The target is the carboxylesterase NlhH from Planctomycetota. The site is a mostly helical surface where hydrophobic side chains lie among charged ones, and the binder is a miniprotein of 65 residues.

Target sequence: MRRRRNLGWGVIALAAMSVSLAAAQQLPKERPDPDRSDVRYGPHGRNVLDFWSAESGTPAPLLVYIHGGGFRGGDKKGIPPGLLRGCLESGISVASINYRLSHQAPFPAPMLDGARAIQFLRSKAEELEIDLDRIAASGGSAGAGISLWVGFHDDLAEPESDDPVARQSSRLACMAVVGAQTTYDPRVIATIIGGRAHQHPALPPFFGLPEDMLDSDEAYELFERASPDSYLSADDPPAYLFYTEPRGPLPPDAPPGLGIHHPNFGEYLGVKMDGLGIECVTRHRDEFPEGSDDEDADLIGFLLRQFGMDEPGR

Starting binder sequence: SDTKVEPDDSPWEKTRKRTIAALGLMIEEVRKLKGRYGVVNPKLDSLDLFLRATLMKVLAMKRPQ

The structures and the effects on binding are all computed rather than measured. Each variant is compared with the working design, meaning the best one so far.

Binder Lys4, in the opening loop, only brushes target Asp274 and Gly277. Is changing Lys4 to Asn bad news for binding? Yes, it is predicted to be, and Lys4 stays. The variant has no reliably modelled pose, and the lysine's faint contacts do not explain the loss.

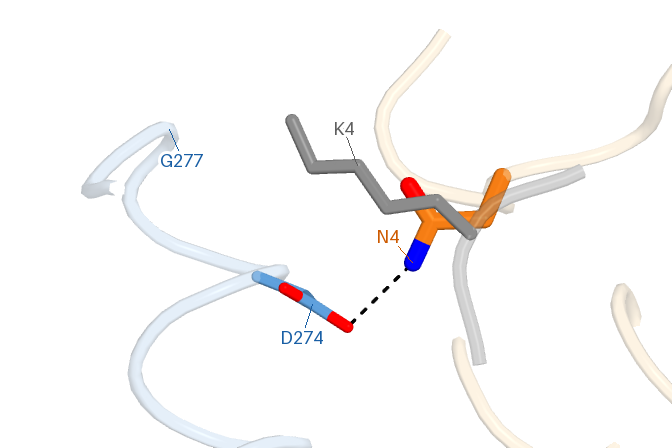
Binder Lys4 to Asn near target Asp274 and Gly277, with the old side chain gray, the new one orange and target residues blue. Throughout, dashed lines are the polar contacts of just the one model drawn; some don't hold up in repeat predictions, and the text doesn't count them.

Binder Thr3, next door, rests on target Val271 and hydrogen bonds to Asp274. Does Thr3 to Asp weaken or strengthen the grip? It weakens the predicted grip and is set aside. The new contacts are uncertain, but a carboxylate would plausibly repel Asp274.

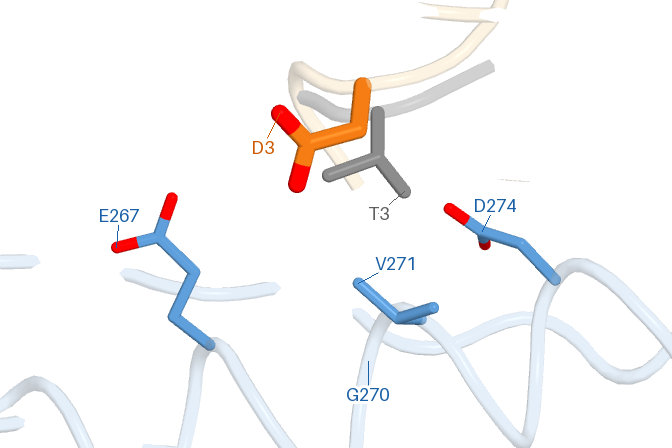
Binder Thr3 to Asp, with target Glu267, Gly270, Val271 and Asp274.

In the binder's second helix, Leu49 lies against target Arg187 and Val188. Does the Leu49 to Glu variant show enhanced affinity? No, predicted affinity is greatly diminished, so leucine remains. No dependable pose emerges. Even with an arginine nearby, placing a charge against Val188 probably costs more than pairing could repay.

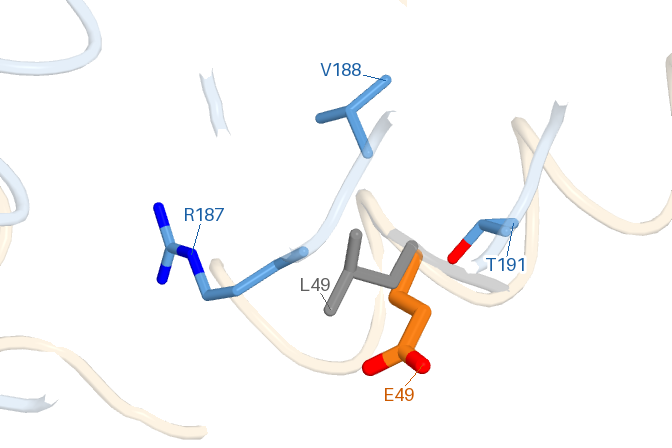
Binder Leu49 to Glu, laid onto the earlier design's pose, with target Arg187, Val188 and Thr191.

Binder Ala53, a turn further along, just grazes target Thr191. Would Ala53 to Thr be bad news? Yes, very bad news for predicted binding, and alanine is kept. The variant cannot be placed with confidence. A branched side chain may not fit here, and threonine also suits a helix less well.

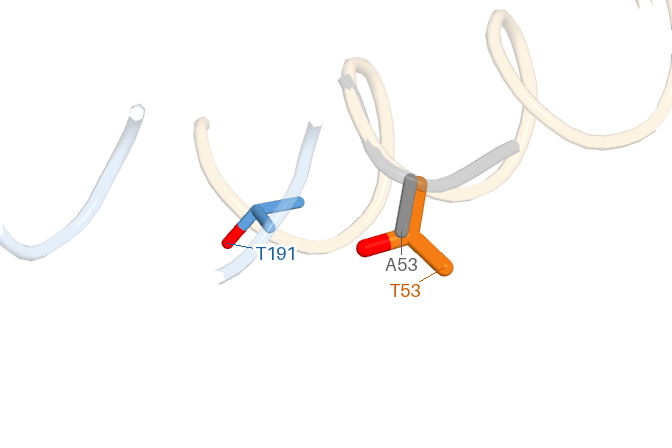
Binder Ala53 to Thr, overlaid on the earlier design's pose beside target Thr191.

Earlier in that helix, binder Asp45 forms a salt bridge with target Arg187. Can you tell whether Asp45 to Ile loosens or tightens the hold? It tightens the modelled hold, and Ile45 joins the working design. Isoleucine lies against Arg187, while binder Val39 gains contact with target Glu224 and binder Arg31 loses its hydrogen bond and packing with target Ser230. An exposed salt bridge competes with water, so covering the arginine's hydrocarbon stem may be worth more.

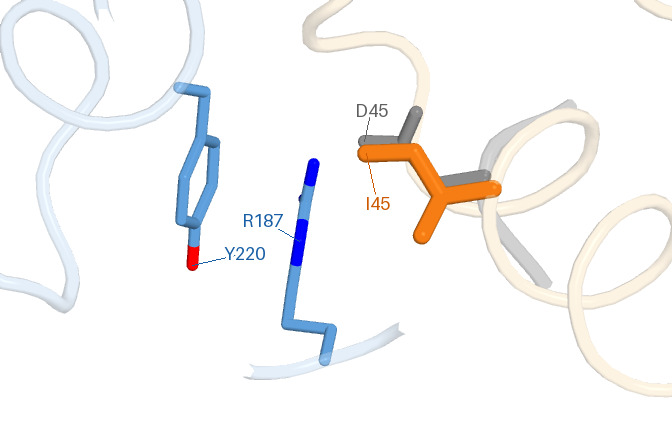
Binder Asp45 to Ile, with target Arg187 and Tyr220.

Toward the helix's far end, binder Leu59 sits against target Glu267 and Val271. Does Leu59 to Phe enhance affinity over the working design? No, computed affinity falls sharply, and the change is dropped. Phenylalanine still meets Glu267 but loses Val271, suggesting that a flat ring fits this spot poorly.

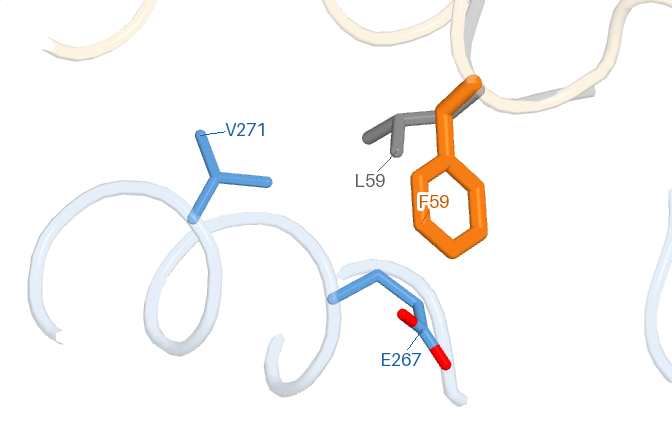
Binder Leu59 to Phe, with target Glu267 and Val271.

Binder Leu59 therefore still touches target Glu267 and Val271. Is Leu59 to Lys bad news for binding? Yes, the prediction is far worse, and leucine stays. There is no trustworthy pose to inspect. Lysine could in principle pair with Glu267, but it probably makes a poor cover for Val271.

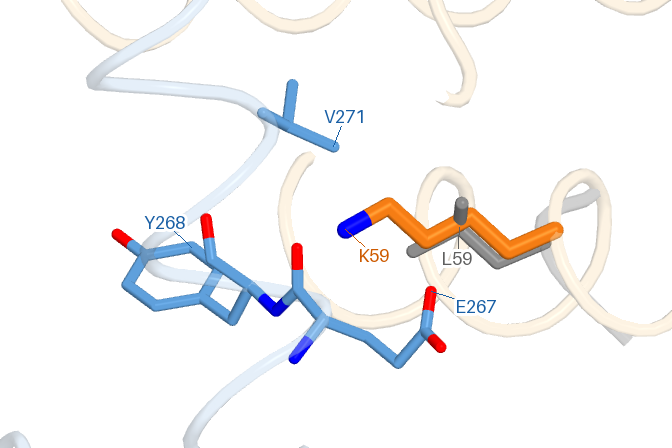
Binder Leu59 to Lys, laid onto the earlier design's pose, with target Glu267, Tyr268 and Val271.

Back in the loop, binder Thr3 now contacts target Val271 and Asp274, hydrogen bonding to the latter. Which way does Thr3 to Val move the grip? The predicted grip weakens, so threonine is retained. Valine touches Asp274 but loses the hydrogen bond and the Val271 contact. Since the two side chains have similar shapes, the hydroxyl is likely what matters.

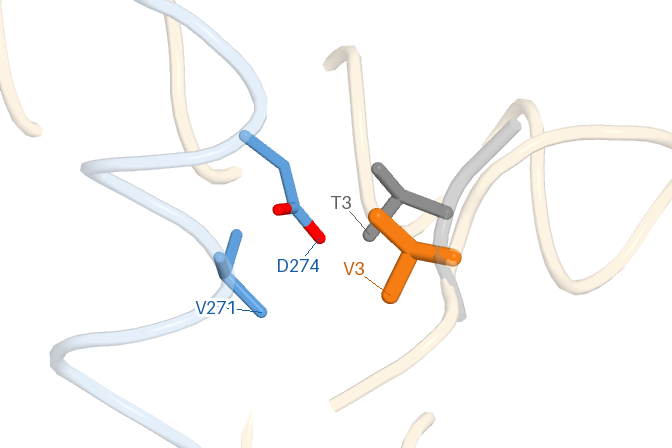
Binder Thr3 to Val, with target Val271 and Asp274.

Consider again binder Leu59, lying on target Glu267 and Val271. Does the Leu59 to Tyr variant have higher affinity? No, it is expected to have much lower affinity and is discarded. Its pose is unresolved. Taken with phenylalanine and lysine, this suggests a need for leucine's shape as well as its hydrophobicity.

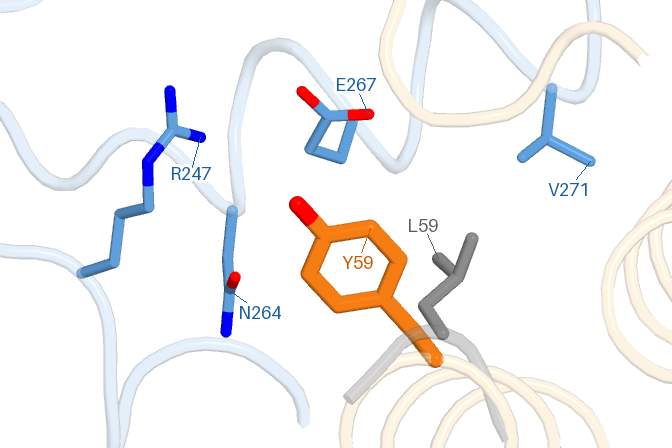
Binder Leu59 to Tyr, with target Arg247, Asn264, Glu267 and Val271.

In the binder's first helix, Arg31 now only skims target Ser230 and Leu232. Does Arg31 to Gly spell trouble? Yes, predicted binding suffers badly, and arginine remains. No clear pose results, and such light contacts do not account for the loss. Glycine may destabilize the helix by making its backbone more flexible.

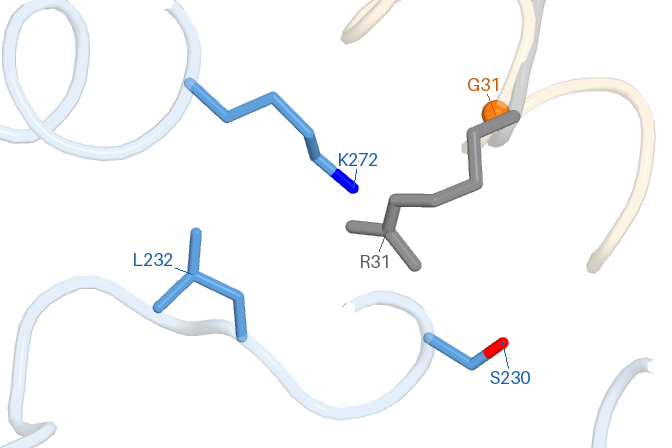
Binder Arg31 to Gly, with target Ser230, Leu232 and Lys272.

Binder Met56, in the second helix, nestles against target Ile192, Asn264 and Tyr268. Would you expect Met56 to Arg to weaken or strengthen the grip? It greatly weakens the computed grip, so methionine stays. The new contacts cannot be assigned reliably, but this largely nonpolar patch probably tolerates a charge poorly.

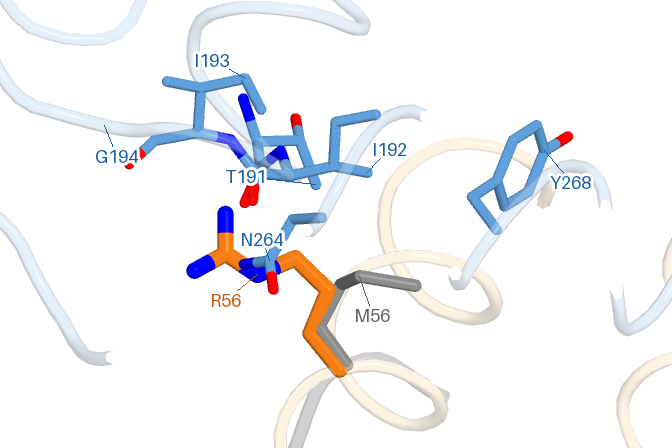
Binder Met56 to Arg, overlaid on the earlier design's pose, with target residues including Ile192, Asn264 and Tyr268.

One turn back, binder Arg52 leans on target Val188 and Tyr268, hydrogen bonds to that tyrosine and forms a salt bridge with Asp229. Does Arg52 to Glu raise affinity? No, predicted affinity drops steeply, and the working design stands. The pose is uncertain, but glutamate would likely bring negative charge near Asp229 and against hydrophobic neighbors.

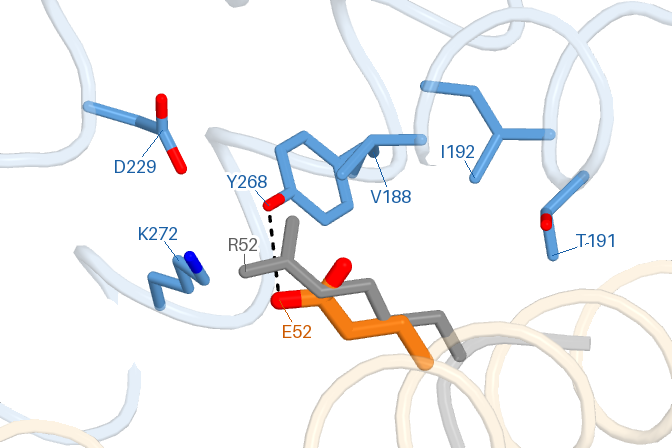
Binder Arg52 to Glu, with target residues including Val188, Asp229 and Tyr268.

Binder Asp2, in the opening loop, makes only glancing contact with target Asp274. Is Asp2 to Phe bad news for binding? No, the prediction is good news, and Phe2 is carried forward. It settles against target Glu267, Gly270, Val271 and Thr282, and its backbone hydrogen bonds to Asp274. The ring probably helps by covering surface the aspartate leaves open, and removing a negative charge near Asp274 may contribute.

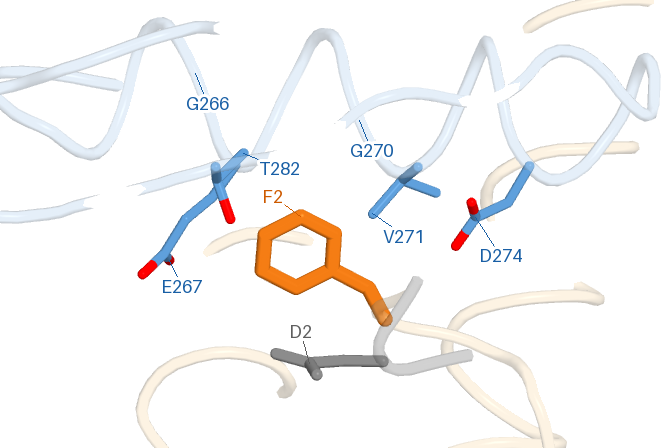
Binder Asp2 to Phe, with target Gly266, Glu267, Gly270, Val271, Asp274 and Thr282.

In the second helix, binder Ile45 now rests on target Arg187 and Tyr220. Does Ile45 to Asp loosen or tighten the hold in this setting? It loosens the predicted hold, so Ile45 stays. The salt bridge to Arg187 returns, but binder Val39 loses contact with target Glu221 and Glu224, while binder Arg31 pairs with Glu224 and approaches the like charge of target Lys272. Again, packing seems to be worth more here than charge pairing.

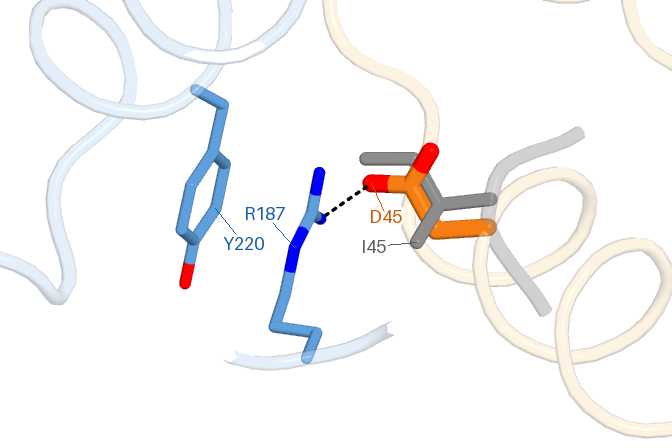
Binder Ile45 to Asp, with target Arg187 and Tyr220.

Binder Arg52 still touches target Val188, hydrogen bonds to Tyr268 while lying against it, and pairs with Asp229, with target Lys272 close by. Does the Arg52 to Ile variant show enhanced affinity? Yes, predicted affinity is greatly enhanced, and Ile52 is adopted. It fits against target Val188, Thr191 and Tyr268. Compact hydrophobic packing, perhaps with relief from repulsion by Lys272, appears to outweigh the lost polar bonds. A preference for a nonpolar residue would also fit the glutamate result.

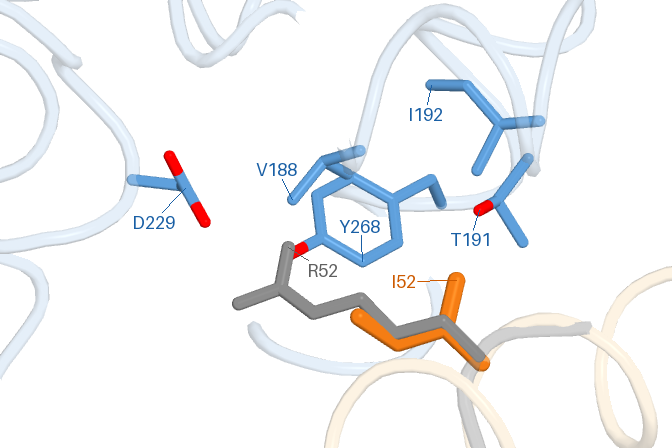
Binder Arg52 to Ile, with target Val188, Thr191, Ile192, Asp229 and Tyr268.

The best design overall combines Asp2 to Phe, Asp45 to Ile and Arg52 to Ile. Its interface is modelled with confidence, and it is predicted to bind far better than the starting binder.

Final binder sequence: SFTKVEPDDSPWEKTRKRTIAALGLMIEEVRKLKGRYGVVNPKLISLDLFLIATLMKVLAMKRPQ

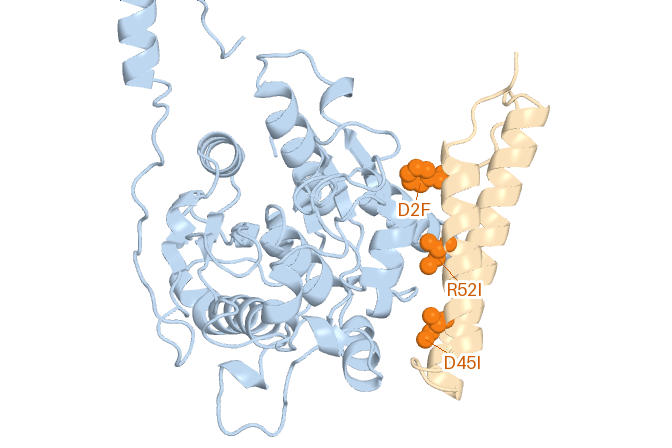
The whole final complex, with the target pale blue, the binder pale orange and side chains that differ from the start as orange spheres.

What, then, does this target want? The predictions favor a hydrophobic face on the binder's second helix. Ile45 and Leu49 cover target Arg187, Val188 and Tyr220, while Ile52 meets target Val188, Thr191 and Tyr268. Binder Met56 lies on target Ile192 and Asn264, and binder Leu59 on target Glu267 and Val271. In the binder's opening loop, they favor an aromatic ring at position 2 and a threonine at 3 to hydrogen bond with target Asp274.

They disfavor the charged residues tried at binder positions 3, 45, 49, 52, 56 and 59, along with rings at 59, threonine in place of the small Ala53, glycine at 31 and asparagine at 4. Along the second helix, a well-fitting nonpolar side chain is predicted to serve better than a charged one, even when the target offers an opposite charge nearby.